# Antibody variants against a DUF2249 domain-containing protein

The target was a DUF2249 domain-containing protein from Actinomycetes: MSEPVEILRSAPADAVGTAPSGGSCGCGEHADEIPVLDVRGIPHAVRHGAVFGAFDQVRPGASLVIIAPHAPMPLLAQLSKRAPIETEFLTEGPLEWRVLITRLAA

The starting antibody Fv: VH: EVQLVQSGAEVKKPGASVKVSCKASGNTSKHGNMHWVRQAPGQGLEWIGYIDLGTGEATYRRKFQGRVTMTADTSTSTVYMELSSLRSEDTAVYYCARLTVTPTMKIKSYWGQGTLVTVSS VL: DVQVTQSPSSLSASVGDRVTITCRSSQSLDDSDGVSYLSWYLHKPGKAPQLLIYEASSRASGVPDRFSGSGSGTDFTLTISSLQPEDFATYYCQQLYTEPRTFGQGTKVEIK

This is the structural model for those sequences.
Amino acid sequence: MSEPVEILRSAPADAVGTAPSGGSCGCGEHADEIPVLDVRGIPHAVRHGAVFGAFDQVRPGASLVIIAPHAPMPLLAQLSKRAPIETEFLTEGPLEWRVLITRLAA
Amino acid sequence: EVQLVQSGAEVKKPGASVKVSCKASGNTSKHGNMHWVRQAPGQGLEWIGYIDLGTGEATYRRKFQGRVTMTADTSTSTVYMELSSLRSEDTAVYYCARLTVTPTMKIKSYWGQGTLVTVSS
Amino acid sequence: DVQVTQSPSSLSASVGDRVTITCRSSQSLDDSDGVSYLSWYLHKPGKAPQLLIYEASSRASGVPDRFSGSGSGTDFTLTISSLQPEDFATYYCQQLYTEPRTFGQGTKVEIK
Repeated sequence: MSEPVEILRSAPADAVGTAPSGGSCGCGEHADEIPVLDVRGIPHAVRHGAVFGAFDQVRPGASLVIIAPHAPMPLLAQLSKRAPIETEFLTEGPLEWRVLITRLAA
Repeated sequence: EVQLVQSGAEVKKPGASVKVSCKASGNTSKHGNMHWVRQAPGQGLEWIGYIDLGTGEATYRRKFQGRVTMTADTSTSTVYMELSSLRSEDTAVYYCARLTVTPTMKIKSYWGQGTLVTVSS
Repeated sequence: DVQVTQSPSSLSASVGDRVTITCRSSQSLDDSDGVSYLSWYLHKPGKAPQLLIYEASSRASGVPDRFSGSGSGTDFTLTISSLQPEDFATYYCQQLYTEPRTFGQGTKVEIK
């Protein structure tokens, strides 16, 4: 089964501080993988909705990486109103901004 | 909050090298970029380059390529910029800087206090 | 390299004045979403620079409302609506569209 693009792993495992699971994981669970959503190819008109959909699947204590063409500060503000988050820049452009978004537990 | 503390002023002769340190304190990210910017006396700001803290890879402005090296020591939260083959025109205040995202989802910059490097014959 | 040029190079003003500084880029700084990669900084002698505006018009954290940025493409403006005593400084625009990330030559705002 092919996974959607937003599930592709591109963040290093050490961004979370956990090693990726080995190929012999019996349950098939990838709890230490951080999903990556590249929104540079998503039309601006629907981009925020796509990110909200992905973010809503992120459990408290888990993270999401988005890749944007610019620092997506209005989007981050909207996400922070949906749930408590912390954010940090992984890559600071100029044309590729990688933002780590962690949904806080509670 | 992030605080960046730089090493002290240096006096060097032409042809020498200088290594400026920039130590981060507070609850700082292991990712993002540390930028270096300088200002020579009577001149404007000049971007030198940055180091990616997550990968350790650096990007330098072409005029400094071959004379500048940026490194990071994650165990001490310290970034270094070394400039070799110093000339009198390298006399400047050197700053380290980085960006953070605030809890209100705005950008804030943090700068070191600056390090004066004087190159005199 | 992308060049950015500020105007004027210096100006004299009084507290309470409206101040306008322009920055012109040698090429467009806009991405395909229309976001402009231009920042404005304030710098006083003996102090570190301070980010005022990012992405042409967004105020950085802690920056007073009297600072505003506008413009797109190649033409950008920083406006100080009512100059305060702490605003006498040198102001720089910086393009971040491509590397190297170049600064304008600066605009010194002096007390009249």

All structures and binding effects here were predicted rather than measured, so experiments might disagree.

## The CDR3 of the heavy chain and the light-chain loops

Round 1 combined heavy M105L with light D31Y (each chain numbered sequentially). Heavy Met105 had rested against target Leu76, Ala77, Ser80, Ile85 and Thr87, while light Asp31 had hydrogen-bonded to target His70. The pair was predicted to weaken binding greatly, so the starting design remained the template, the best design so far. No reliable pose emerged, and either change could have been responsible.

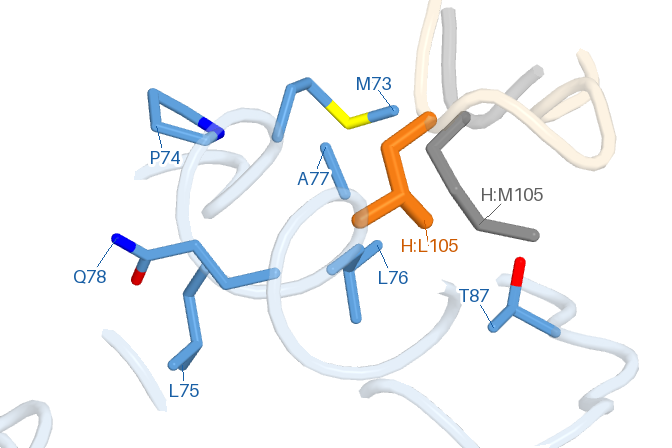
Heavy M105L is overlaid on the template's pose near target Leu76, Ala77 and Thr87, with the old side chain gray, the new one orange and target residues blue. These views use one predicted model apiece and draw its polar contacts as dashes; some don't hold up in repeat predictions, and the text doesn't count them.

Round 2 made heavy L99F and light E55L. The leucine had touched target Phe89, and the glutamate had hydrogen-bonded to the backbone of target Ala71. These changes were predicted to destabilize the complex severely. The antibody could not be placed with confidence, leaving crowding by the new ring and loss of the hydrogen bond as untested explanations.

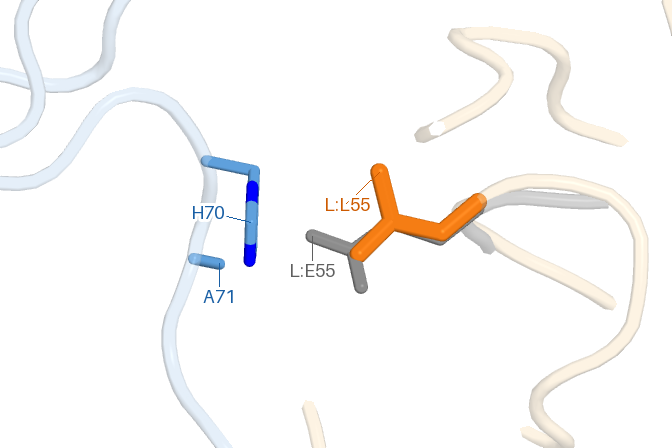
Light E55L is overlaid on the template's pose beside target His70 and Ala71.

Round 3 tested light D31Y alone, replacing the aspartate bonded to target His70. It was predicted to diminish binding sharply, again without a dependable pose. This change therefore sufficed for a loss like that in round 1, perhaps because the site needed a small, acidic side chain.

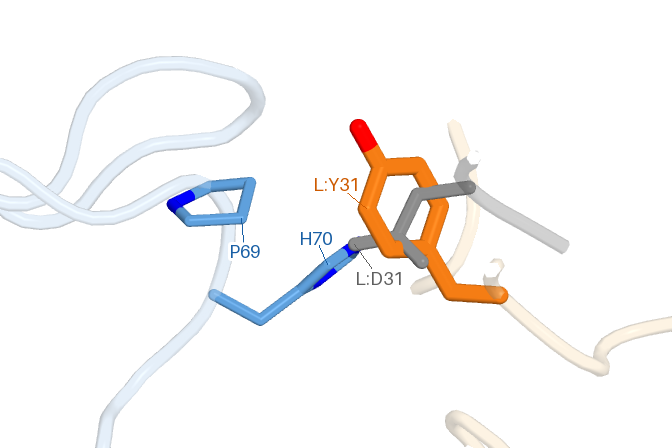
Light D31Y is shown with target Pro69 and His70.

Round 4 paired heavy V101P with light V35M. The heavy-chain valine had contacted target Met73 and Phe89, and the light-chain valine target His70. The pair was predicted to strengthen binding and entered the template. Proline lay along target Thr87, Glu88 and Phe89, methionine kept the His70 contact, and light Tyr37 and Tyr97 reached target Leu95. Proline may have stiffened its loop against the target strand, but neither change could be credited alone.

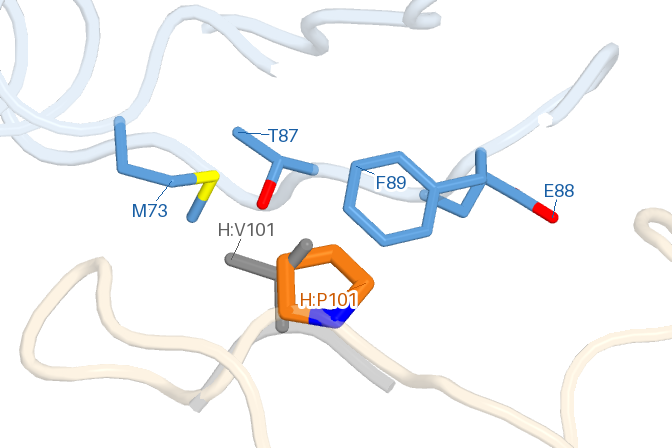
Heavy V101P is shown with target Met73, Thr87, Glu88 and Phe89.

Round 5 introduced heavy T100N, where threonine had only grazed target Phe89. The change was predicted to destabilize the complex. Asparagine bonded to the Phe89 backbone, but heavy Gly32 lost its own backbone hydrogen bond to that residue. The new bond probably came at the expense of a better main-chain pairing.

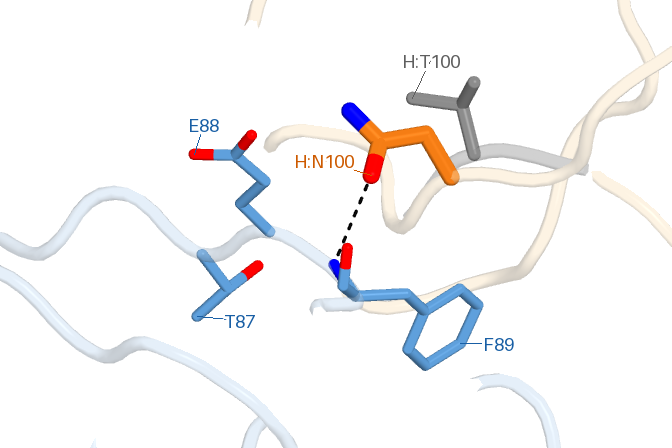
Heavy T100N appears beside target Thr87, Glu88 and Phe89.

In round 6, light D31K replaced the hydrogen-bond partner of target His70. Binding was predicted to weaken drastically, and no trustworthy pose was found. Both lysine and tyrosine are larger than aspartate and lack its negative charge, so size, charge or both may have mattered.

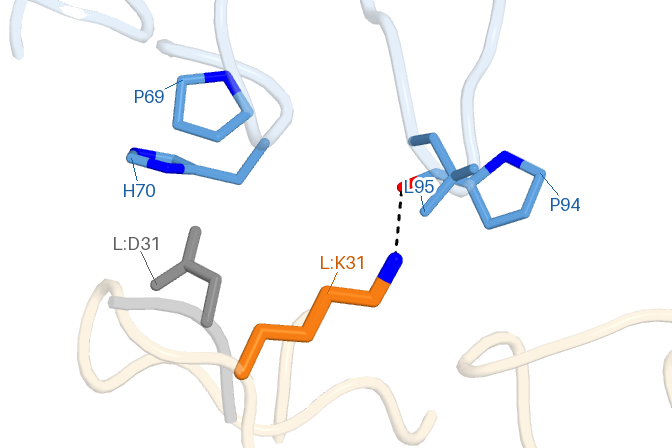
Light D31K appears with target Pro69, His70, Pro94 and Leu95.

## Around the target strand from Glu88 to Glu92

Round 7 made heavy S29R at a serine that had hydrogen-bonded to target Glu88. Predicted binding stayed about the same, and the template kept serine. Arginine leaned against Glu88 without forming a salt bridge, while the backbone of heavy His31 gained a bond to that glutamate, possibly offsetting the one lost.

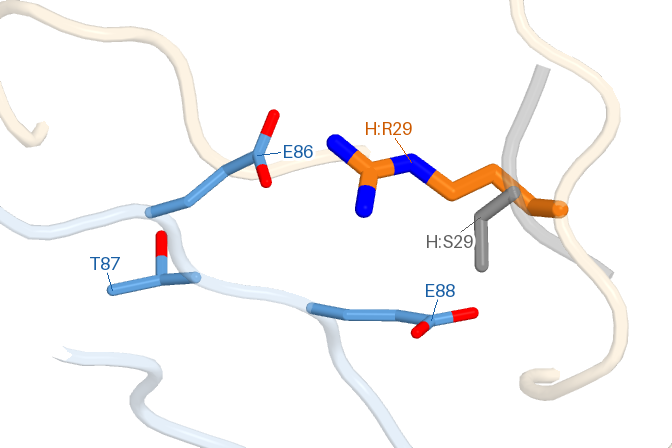
Heavy S29R is drawn near target Glu86, Thr87 and Glu88.

Round 8 tested heavy D52N, where aspartate had scarcely reached target Leu90. This change was predicted to boost binding and was carried forward. Asparagine hydrogen-bonded to the Leu90 backbone, and heavy His35 gained a bond to target Glu92. An amide can donate a hydrogen bond to a backbone carbonyl whereas a carboxylate cannot, which likely explained the gain.

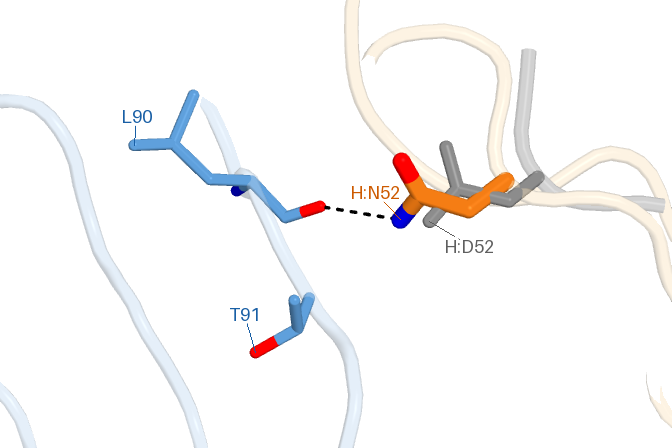
Heavy D52N is drawn beside target Leu90 and Thr91.

Round 9 combined heavy G54R, at a glycine with no consistent target contact, and light M35N, at the methionine against target His70. Together they were predicted to diminish binding greatly. Arginine touched target Leu90 and bonded to target Thr91 and the Asp14 backbone, but approached target Arg98. Asparagine bonded to His70, while light Asp31 lost its bond there. Repulsion between the arginines or disruption around His70 may have outweighed the new bonds.

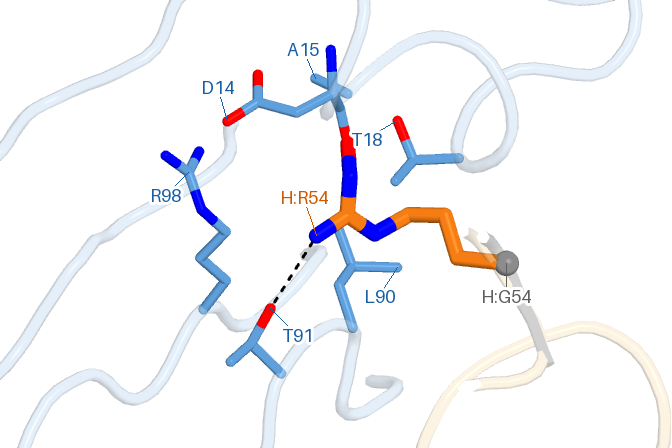
Heavy G54R is shown near target Asp14, Leu90, Thr91 and Arg98, with the template overlaid on the variant's pose.

Round 10 made heavy H31Y and heavy K106I. The histidine had lain against target Glu88 and Leu90, and the lysine had brushed target Met73. The complex was predicted to be strongly destabilized. Both replacements kept those contacts, but heavy Pro101 lost target Thr87 and Glu88, and heavy His35 lost its bond to target Glu92, suggesting an indirect effect on loop placement.

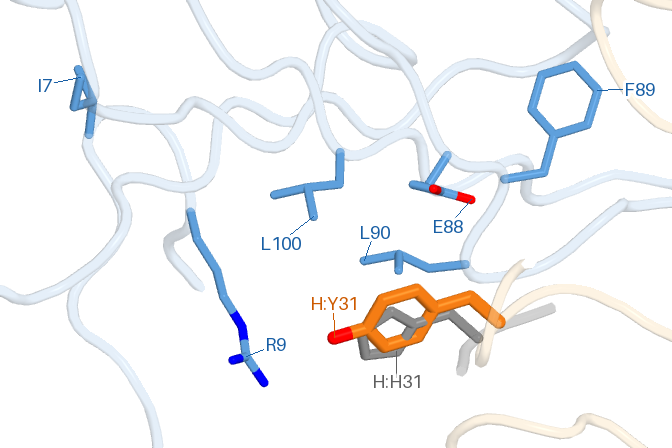
Heavy H31Y appears with target Arg9, Glu88, Phe89 and Leu90.

Round 11 paired heavy G32A with light D33F. The glycine had bonded backbone to backbone with target Phe89; the aspartate had formed a salt bridge with target Arg47 and touched target His70. The pair was predicted to weaken binding severely, and the pose was uncertain. An added methyl might have obstructed the backbone pairing, and phenylalanine could not supply the salt bridge, but their effects were not separated.

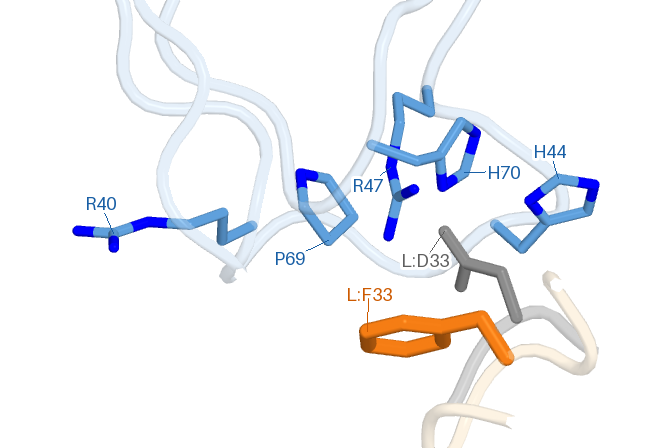
Light D33F is overlaid on the template's pose near target His44, Arg47 and His70.

Round 12 took heavy H31Y alone, at the histidine against target Glu88 and Leu90. It was predicted to leave binding essentially unchanged and was not kept. Tyrosine preserved both contacts and added target Ala11. This tolerance pointed to heavy K106I, alone or in combination, as the likely problem in round 10.

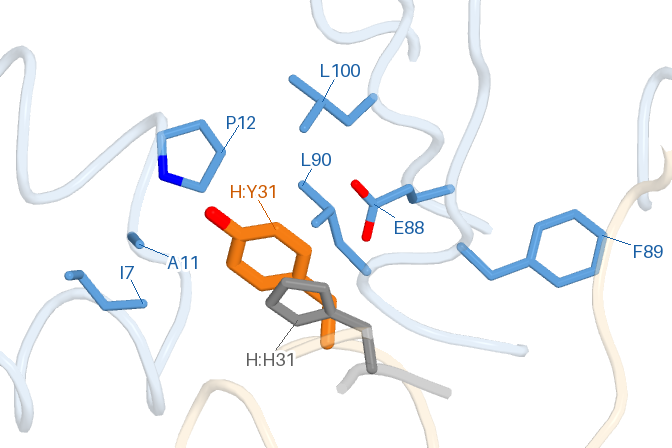
Heavy H31Y is shown with target Ala11, Glu88 and Leu90.

Round 13 combined heavy H31T, at the same histidine, with heavy T100V, at the threonine skimming target Phe89. Predicted stability hardly moved, and the template stood. Heavy Thr31 touched target Leu90 and bonded to target Glu88 and the Phe89 backbone, while valine remained peripheral. Valine's resemblance to threonine in shape may explain why it was tolerated here when asparagine had not been.

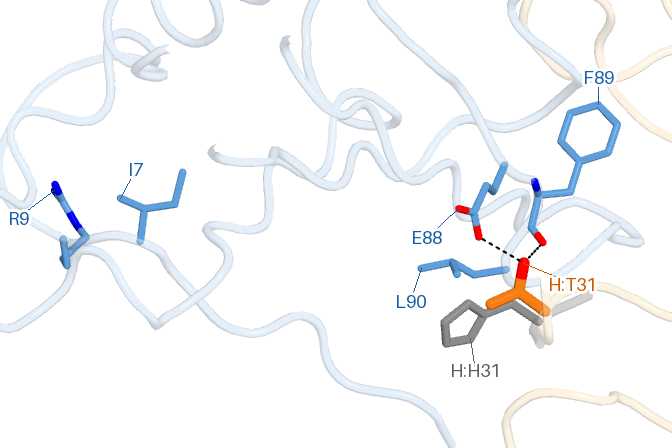
Heavy H31T is shown with target Glu88, Phe89 and Leu90.

## The target's His70 loop, strand and adjoining helix

Round 14 made heavy P101A and light M35V. Proline had contacted target Thr87, Glu88 and Phe89, and methionine target His70. These changes were predicted to diminish binding sharply. Alanine retained only Phe89, valine still touched His70, and the light chain lost contacts elsewhere. The result fitted a role for proline in shaping the loop, although methionine's contribution remained unresolved.

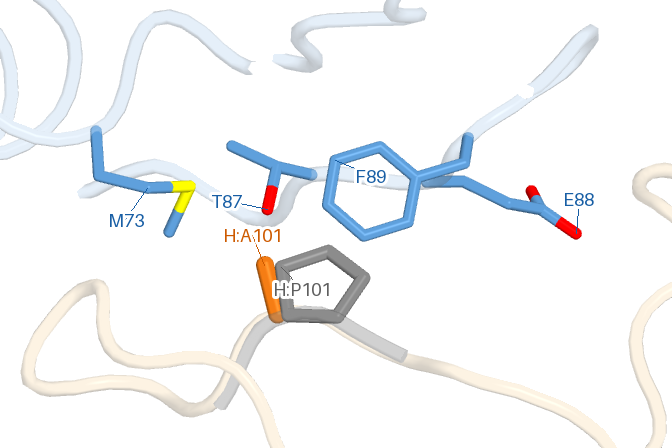
Heavy P101A is drawn with target Met73, Thr87, Glu88 and Phe89.

Round 15 introduced light Y37Q. Tyrosine had bonded to the backbone of target Pro69 and rested against target His70 and Leu95. The change was predicted to stabilize the complex and joined the template. Glutamine made only glancing contact with target His70 and Trp97, but light Asp31 now nestled against Pro69 and His70, and light Asp33 against Pro69. Removing the ring may have let this acidic loop settle closer.

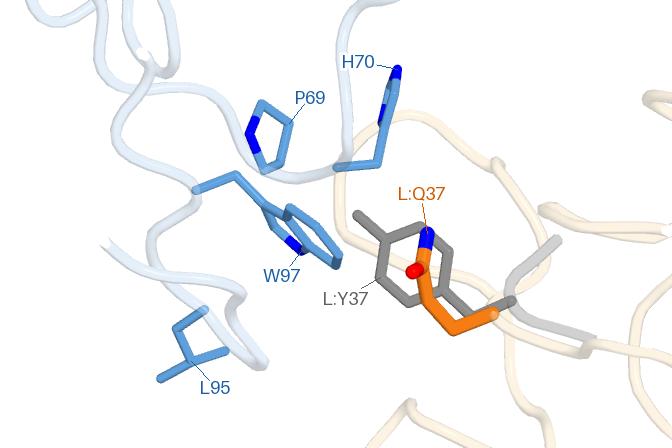
Light Y37Q is drawn with target Pro69, His70, Leu95 and Trp97.

In round 16, heavy N52S replaced the asparagine bonded to the backbone of target Leu90. Serine was predicted to weaken binding. It made no lasting target contact, probably because it was too short. Together with round 8, this suggested that the position needed both a hydrogen-bond donor and sufficient reach.

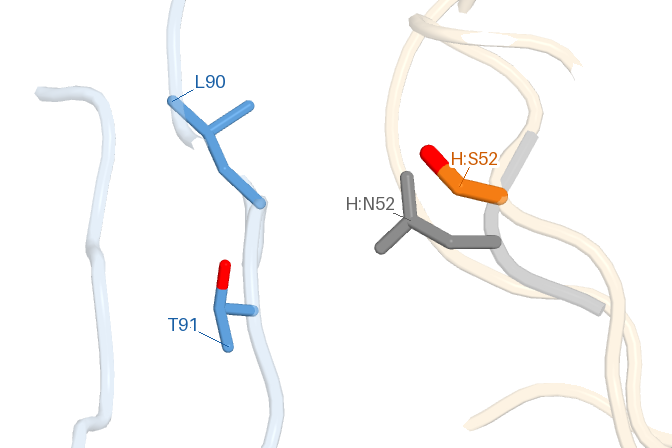
Heavy N52S appears beside target Leu90 and Thr91.

Round 17 paired heavy I107Y with light D33E. Isoleucine had sat against target Met73 and Phe89; aspartate had formed the salt bridge with target Arg47 and touched target Pro69 and His70. The pair was predicted to destabilize the complex greatly. Without a credible pose, contacts could not explain the loss, though either larger side chain might have overfilled its site.

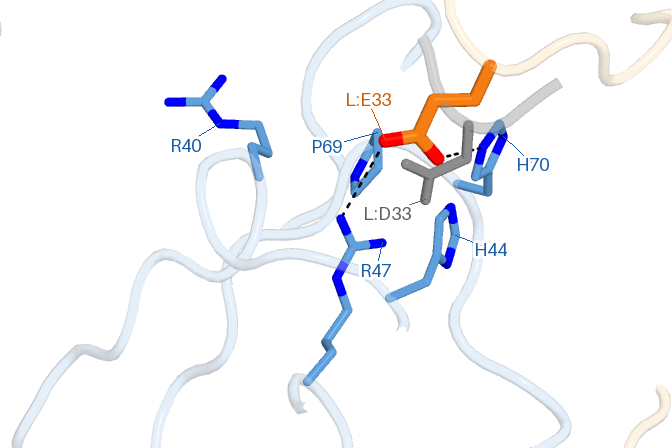
Light D33E appears near target Arg47, Pro69 and His70.

Round 18 tested heavy M105E, at the methionine lodged among target Leu76, Ala77, Ser80, Ile85 and Thr87. It was predicted to diminish binding severely. Glutamate kept only Ala77 from that set and shifted toward target Met73 and Pro74. The cost of burying a charge between helix and strand probably drove it out.

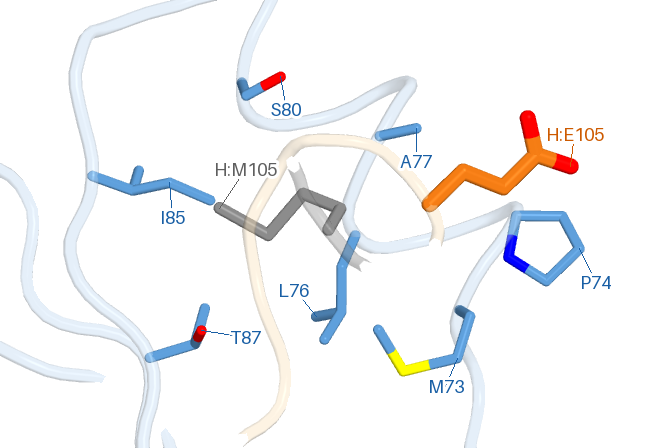
Heavy M105E is shown with target Met73, Pro74, Leu76, Ala77, Ser80, Ile85 and Thr87.

## The whole interface

The best design carried heavy D52N and V101P with light V35M and Y37Q, and was predicted to bind far more strongly than the start: VH: EVQLVQSGAEVKKPGASVKVSCKASGNTSKHGNMHWVRQAPGQGLEWIGYINLGTGEATYRRKFQGRVTMTADTSTSTVYMELSSLRSEDTAVYYCARLTPTPTMKIKSYWGQGTLVTVSS VL: DVQVTQSPSSLSASVGDRVTITCRSSQSLDDSDGMSQLSWYLHKPGKAPQLLIYEASSRASGVPDRFSGSGSGTDFTLTISSLQPEDFATYYCQQLYTEPRTFGQGTKVEIK

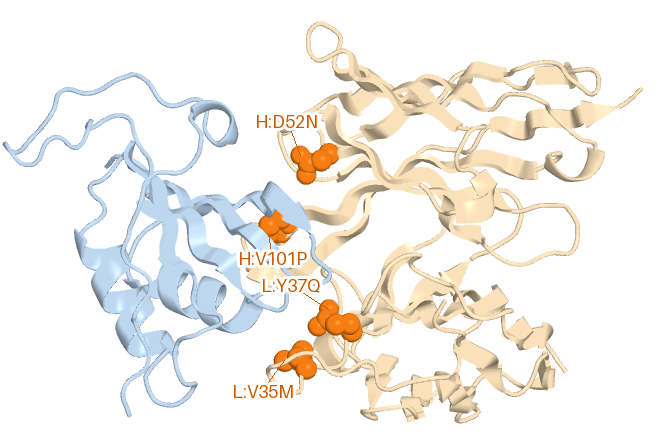
The final complex is shown with the target pale blue, the antibody pale orange and side chains differing from the start as orange spheres.

Along the target strand, the predictions favored backbone recognition: heavy Gly32 paired with target Phe89, and the amide of heavy Asn52 reaching target Leu90. Heavy positions 29 and 31 were more forgiving. Across the strand and neighboring helix, they favored nonpolar side chains, namely heavy Met105, Ile107 and Pro101, although Ile107 was never tested alone and proline's gain came together with light Met35. Around target His70 and Arg47, they favored short acidic residues at light positions 31 and 33, with the clearest evidence at 31, and glutamine over tyrosine at light 37.

The predictions argued against a negative charge at heavy 105, a bulky or positive residue at light 31 and, less directly, isoleucine at heavy 106. They also disfavored variants that gained new hydrogen bonds while losing the established ones to target Phe89 or His70.